User: How can a nanobody grip a largely helical surface where oily and aromatic side chains lie among lysines and arginines? Covering the first kind sheds water favorably, but burying a charge without a partner is costly. The target is cytochrome b-c1 complex subunit 7 from oysters (Ostreidae).

Target sequence: MAKAVANRSLSYKIKRWMYYKSYFPSLGLWRDDMLRETPFLKEALKRCPREDLEARNYRIARATVLFNNRIQLPEDQWTKLDEDRLYLTPIMKQIQKEVKEREEYEKSK

Starting nanobody: QLQLVESGGGLVQAGGSMRLSCAASRNIDDLPVGWHRQAPGKQRELVAKIYRVLIHYADSVKGRFTISRDNTKNTVYLQMNSLKVEDTAVYYCAAYELFDDELYWGQGTQVTVSS

Predicted structure:
Amino acid sequence: MAKAVANRSLSYKIKRWMYYKSYFPSLGLWRDDMLRETPFLKEALKRCPREDLEARNYRIARATVLFNNRIQLPEDQWTKLDEDRLYLTPIMKQIQKEVKEREEYEKSK
Amino acid sequence: QLQLVESGGGLVQAGGSMRLSCAASRNIDDLPVGWHRQAPGKQRELVAKIYRVLIHYADSVKGRFTISRDNTKNTVYLQMNSLKVEDTAVYYCAAYELFDDELYWGQGTQVTVSS
Repeated sequence: MAKAVANRSLSYKIKRWMYYKSYFPSLGLWRDDMLRETPFLKEALKRCPREDLEARNYRIARATVLFNNRIQLPEDQWTKLDEDRLYLTPIMKQIQKEVKEREEYEKSK
Repeated sequence: QLQLVESGGGLVQAGGSMRLSCAASRNIDDLPVGWHRQAPGKQRELVAKIYRVLIHYADSVKGRFTISRDNTKNTVYLQMNSLKVEDTAVYYCAAYELFDDELYWGQGTQVTVSS
């Protein structure tokens, strides 16, 4: 029982370490800013709240300038794991679910 | 869901070499992937990590271990040279799936270095 609770703590510590060693937080990017352009992402962006899109656009624009100038943010300004919200991932998962349900319906005919 | 399977462990004499493999069930090119190890009575510790072109090693293994990957096989390798008795541990592969916020582990492979 106690070890099961500690497993979350250990996994969090290791995720945090792997997160901050991945470069993108030093450019102020969030995880979902790193998603690859696919048809699922294009659809997710259509469904994404305007506030989240505007914030994403700012973060990407800032990161582009930082990257092009070979600069990182000061460490106290890096994206923090606890503040990095997965704002596109849930939308992408819903789209994938809808596609899977459609495909299974078509096969069951 | 992501499955990781380690292989390549076994018994080796000090000074010897061994290569571990971590085969993934799907593409892991864009994920941080690391090797960790746990010796008896000790906490699990990082050995090496690879993410895109970024590579990191624990100080205790620098110059002796090399992490690499083959994206065509969805596999990450750990080449271990100049092995020491202190390298004896269970070695685990871990991948951090950034987009589901989950850390996936293999079941581990035993490495035993005899003097």

Reply: The starting binder uses both its CDR loops and its framework to cover target I14, W17 and M18, while CDR3 also meets target K15 and R31. Every structure and binding effect here is inferred by computation rather than measured. Numbering runs sequentially along each chain, without an antibody scheme, and residues belong to the binder unless I assign them to the target.

User: Following H56N+F99D, how does binding compare with the starting design?

Reply: It is predicted to be worse. H56 in CDR2 rests against target W17, and F99 in CDR3 against target R31, M34 and L35. Both changes replace a ring with a small polar group, which may sacrifice packing, but the variant has no reliable pose and neither change can be singled out. The starting design stays.

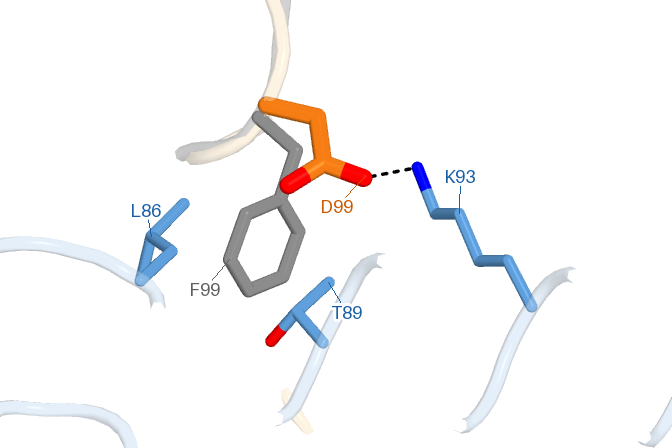
F99D near target L86, T89 and K93, with the old binder laid onto the new pose, the old side chain gray, the new one orange and target residues blue. Only one of the repeated predictions is pictured each time, with dashes for its possible hydrogen bonds; some don't hold up in repeat predictions, and the text doesn't count them.

User: Imagine a variant that differs only by L98F. How would its affinity compare?

Reply: Its predicted affinity is higher, making it the best design so far. Either side chain at this CDR3 position touches target F24 and R31, but a flat ring plausibly fits better against an aromatic neighbor and an arginine. Nearby, Y51 gains target F24, and F99 moves from target R31, M34 and L35 to target T89 and K93.

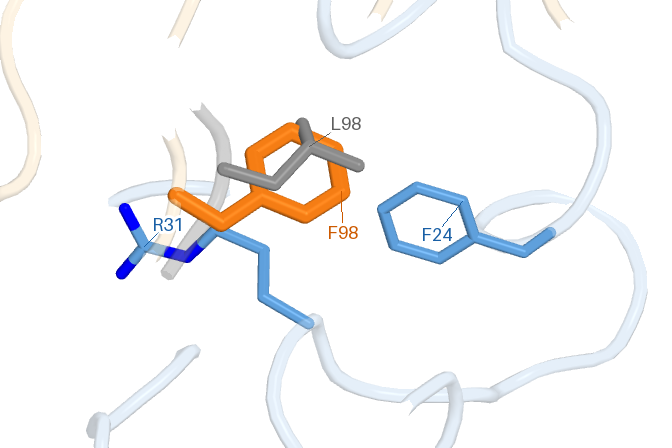
L98F beside target F24 and R31.

User: Does adding A94L push affinity up or down?

Reply: Neither, the prediction suggests, so it is set aside. Alanine at the base of CDR3 only grazes target M18, whereas leucine settles against it. However, framework W105 loses a hydrogen bond to target S11, which may cancel the gain.

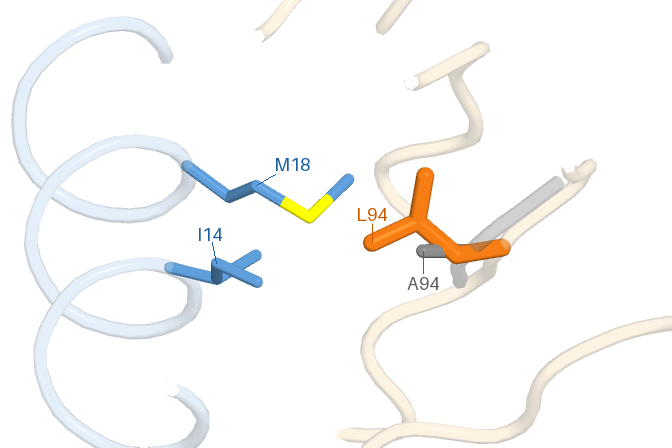
A94L beside target I14 and M18.

User: After H56N+F98I, how does binding compare with the best design so far?

Reply: It is predicted to be far worse. The changes remove the rings lying against target W17 and against target F24 and R31, and the variant cannot be placed with confidence. Branched isoleucine may be a poor substitute for flat phenylalanine, though H56N could share the blame.

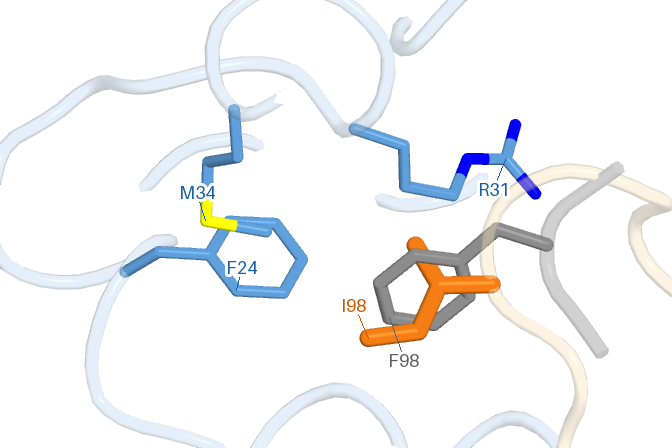
F98I with target F24, R31 and M34.

User: Suppose the only difference is L31Y. What happens to affinity?

Reply: Computed affinity is roughly unchanged, and leucine stays. Neither side chain at this CDR1 position keeps a lasting contact with the target, so the added ring seems to have nothing to work against.

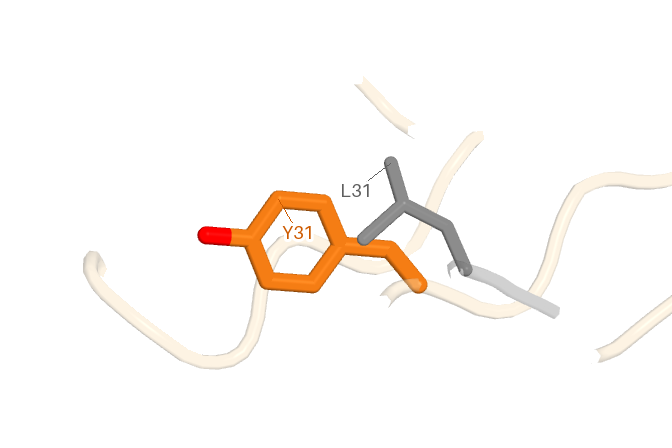
L31Y, with no target residue close enough to draw.

User: Which way does I28T+R52I move affinity?

Reply: Sharply down, in the prediction. I28 in CDR1 has no stable target contact, while R52 in CDR2 hydrogen-bonds to the backbone of target M34. An isoleucine side chain cannot make that bond, so R52I is the likelier cause, but the changes come together and the new pose is uncertain.

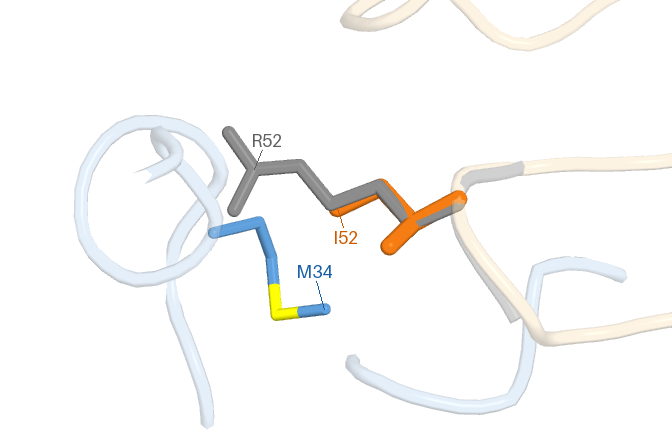
R52I near target M34, with the old binder laid onto the new pose.

User: How does the binder fare with D30N?

Reply: It is expected to bind comparably, so aspartate stays. D30 in CDR1 forms a salt bridge with target R36, which neutral asparagine merely brushes. F99 also trades target K93 for target R31 and L35, and Y51 loses target F24. The bridge may be worth little, or the rearrangement may compensate.

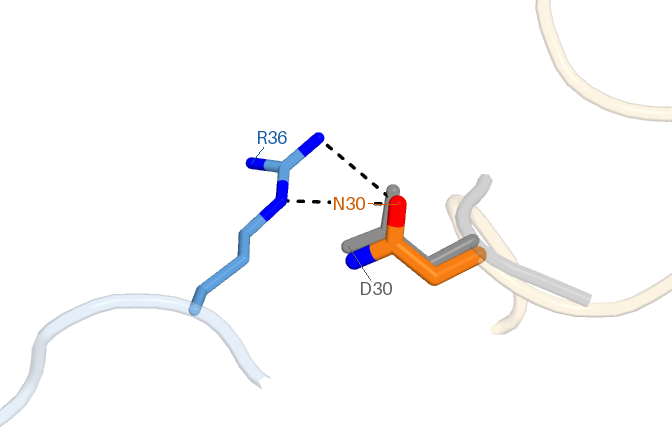
D30N beside target R36.

User: Picture the best design so far with Y96V+F99N. How would its affinity compare?

Reply: Its modelled affinity is much lower. In CDR3, Y96 lies against target K15, M18 and Y19 and hydrogen-bonds to target R31, while F99 touches target T89 and K93. No dependable pose emerges with the smaller replacements. Lost aromatic surface is a plausible cause, though this variant cannot apportion it.

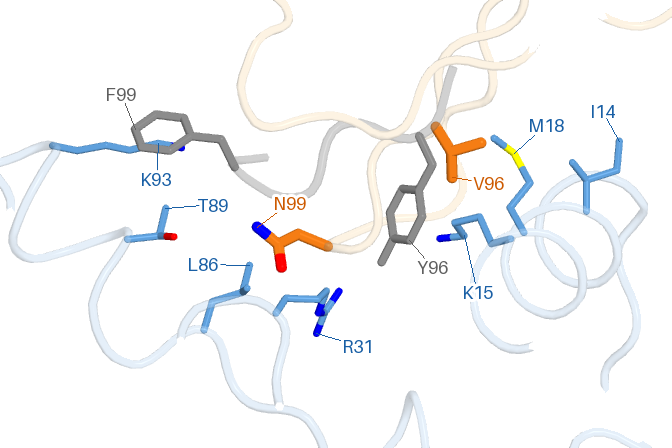
Y96V+F99N among target residues including K15, M18, R31, T89 and K93.

User: Does L103F raise or lower affinity?

Reply: It lowers predicted affinity greatly. L103 in CDR3 nestles against target S11, I14, K15 and M18, along one face of a helix. Phenylalanine is also hydrophobic, yet gives no convincing pose, which suggests that this spot cannot accommodate a larger, rigid ring.

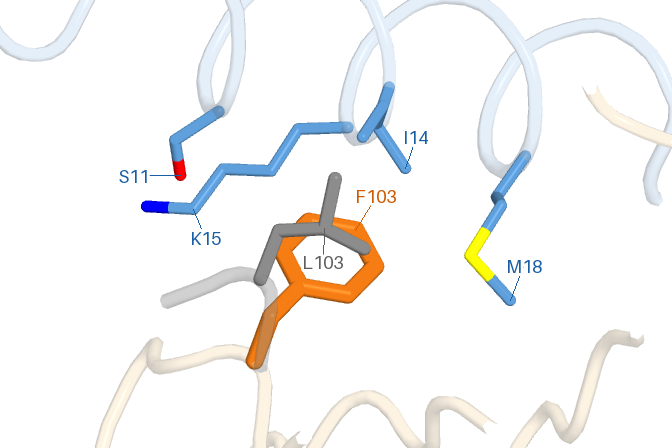
L103F with target S11, I14, K15 and M18.

User: Following V53R+A94L, how does binding compare?

Reply: It is predicted to be better, and both changes join L98F in the best design so far. L94 again presses against target M18 and W105 loses its bond to target S11, while H56 gains target K21. Since A94L alone makes little difference, the benefit seems to require V53R, alone or in combination. Yet neither valine nor arginine at that CDR2 position holds a steady target contact, so the contacts leave the gain largely unexplained.

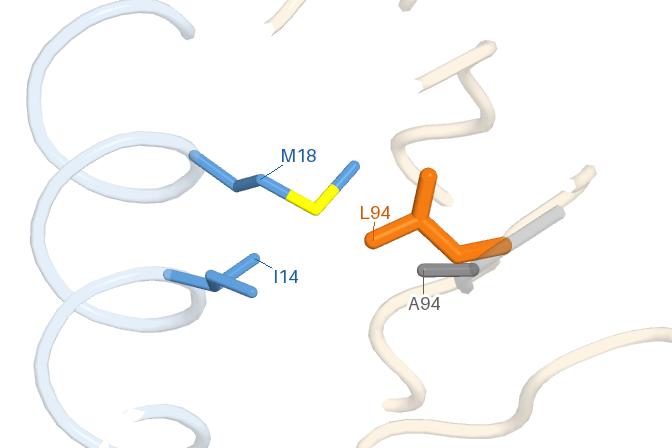
A94L in the V53R+A94L variant, with target I14 and M18.

User: Imagine that design differing only by I28T. Where would its affinity stand?

Reply: At about the same predicted level, so I28 stays. Neither residue engages the target steadily, although neighboring D29 gains a salt bridge to target R36. This tolerance points to R52I as the trouble in I28T+R52I, allowing for the different background.

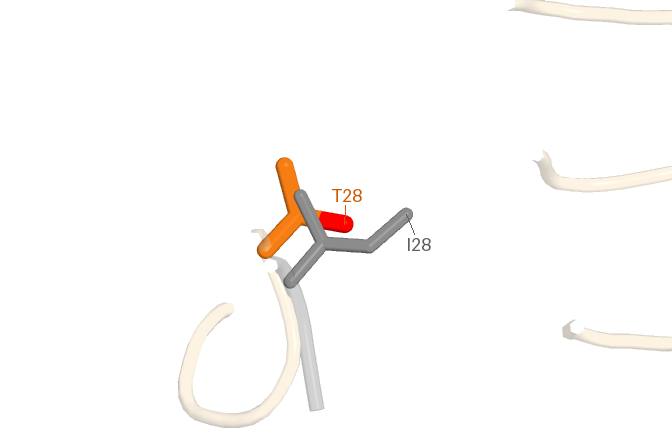
I28T, with no target residue near enough to show.

User: Does Y96V by itself send affinity up or down?

Reply: Far down, by the prediction. Here tyrosine lies against target K15 and M18 and hydrogen-bonds to target R31. Valine has neither its reach nor its hydroxyl, and the variant finds no trustworthy pose. This change could account for the Y96V+F99N result without any help from F99N.

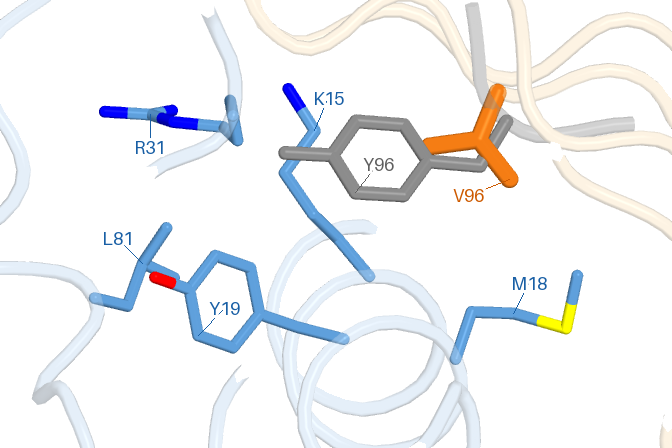
Y96V with target K15, M18, Y19, R31 and L81.

User: With F99R, how does binding compare with the best design so far?

Reply: It is predicted to be better, and the change is carried forward. Phenylalanine touches target T89, M92 and K93, with a backbone hydrogen bond to that lysine. Arginine instead forms a salt bridge with target D32, lies along target L35 and T89, and hydrogen-bonds to the threonine. Its long stem apparently supplies packing while its charged tip finds partners that a plain ring cannot use.

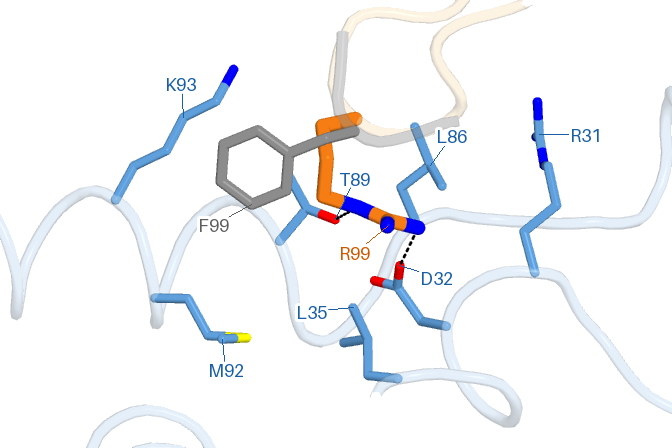
F99R among target residues including D32, L35, T89, M92 and K93.

User: Suppose that design also carries Y51S+D101Q. How would its affinity compare?

Reply: Its computed affinity is far lower. Y51 in CDR2 covers target S22 and F24. D101 in CDR3 forms salt bridges with target K15 and R31, plus a backbone hydrogen bond to the lysine. Serine gives up the ring and glutamine the charge, so either could hurt, and the resulting pose is unresolved.

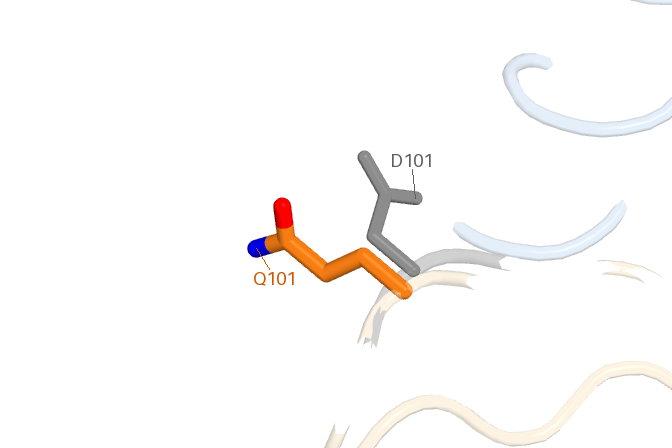
D101Q, with the old binder laid onto the new pose and no target residue close enough to draw.

User: In which direction does R52L+Y96A push affinity?

Reply: Steeply down, as modelled, with no credible pose. Leucine cannot reproduce the arginine's bond to the backbone of target M34. Alanine removes the ring lying on target K15, M18 and Y19, along with the bond to target R31. This agrees with earlier losses involving these positions, without separating their shares.

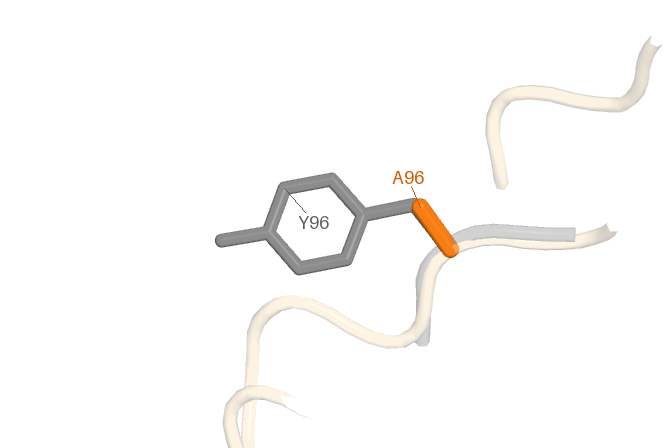
Y96A, with the old binder overlaid on the new pose and no target residue near enough to show.

User: Following Y51S alone, how does binding compare?

Reply: It is predicted to be worse. Serine keeps target S22 but loses target F24. D30 also lets go of target R36, and R52 of the target M34 backbone, and new R53 contacts with target Y23 and F67 apparently fail to compensate. The loss is smaller than with Y51S+D101Q, suggesting that D101Q does harm of its own.

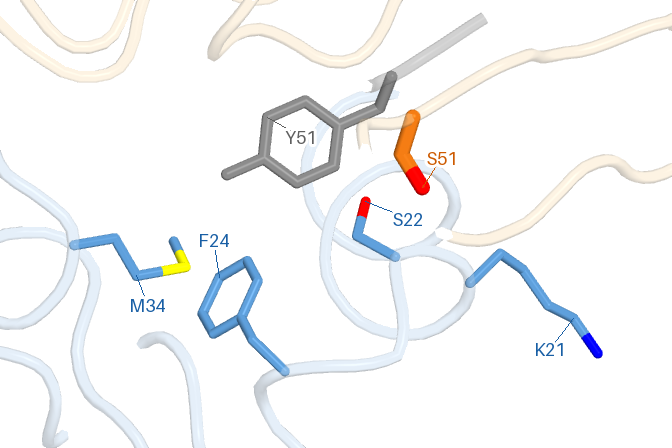
Y51S with target K21, S22, F24 and M34.

User: Imagine Y51H as the only difference instead. What of its affinity?

Reply: Its expected affinity is lower, so tyrosine stays. Histidine still touches target S22 and F24 and even adds a hydrogen bond to the serine, but R52 again loses its bond to target M34. Both replacements suggest that the larger tyrosine helps hold CDR2 where that bond can form.

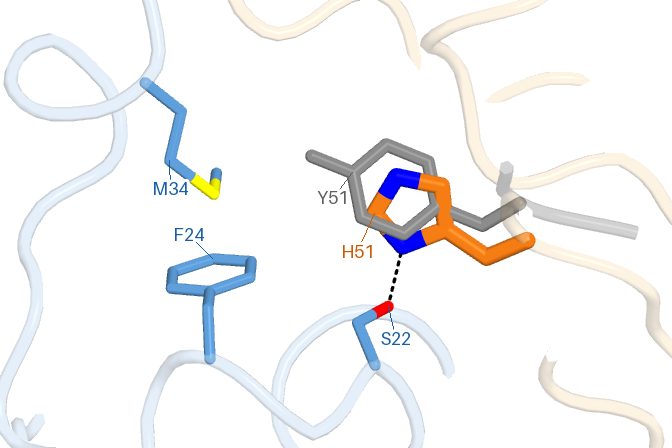
Y51H with target S22, F24 and M34.

User: Does L54M move affinity up or down?

Reply: Neither direction, it seems from the prediction, and leucine is retained. L54 in CDR2 touches target S22 and Y23, while methionine keeps only the tyrosine contact. A hydrophobic side chain of similar size appears sufficient here.

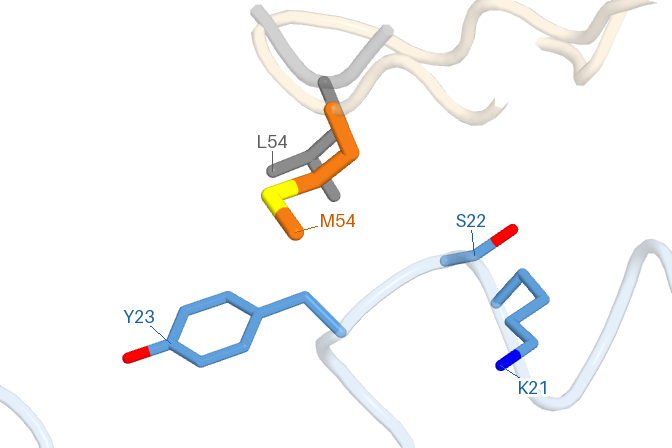
L54M with target K21, S22 and Y23.

User: Which design comes out best overall, and what does this target want from a binder?

Reply: The best carries V53R+A94L+L98F+F99R. It is predicted to bind far better than the start, with moderate confidence in its modelled interface.

Final sequence: QLQLVESGGGLVQAGGSMRLSCAASRNIDDLPVGWHRQAPGKQRELVAKIYRRLIHYADSVKGRFTISRDNTKNTVYLQMNSLKVEDTAVYYCLAYEFRDDELYWGQGTQVTVSS

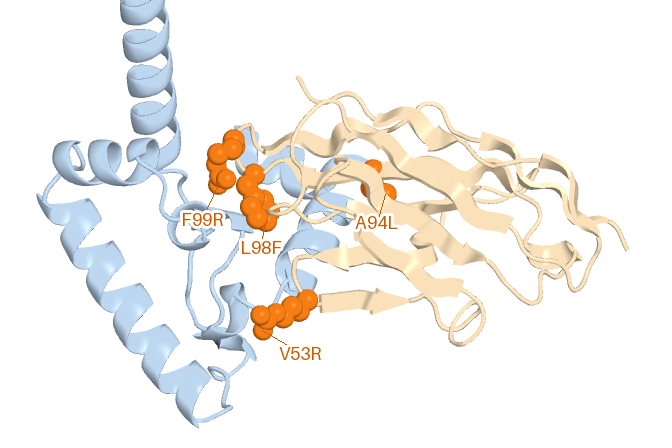
The whole final complex, with the target pale blue, the binder pale orange and side chains that differ from the start as orange spheres.

The predictions favor hydrophobic cover for the helix bearing target I14, W17 and M18, supplied by residues such as P32, L46, L94, L103 and W105. Around target F24 and R31 they favor aromatic rings: tyrosine at binder positions 51 and 96, and phenylalanine at 98. They also favor matched polar partners, with R99 facing target D32 and, on less direct evidence, D101 facing target K15 and R31 and R52 reaching the target M34 backbone. R53 is favored alongside L94, for unclear reasons.

Binder positions 28, 30, 31 and 54 tolerate the replacements tried. The changes to avoid, by these predictions, are shrinking Y51 or Y96, putting phenylalanine at 103, and probably stripping the charged groups from R52 or D101.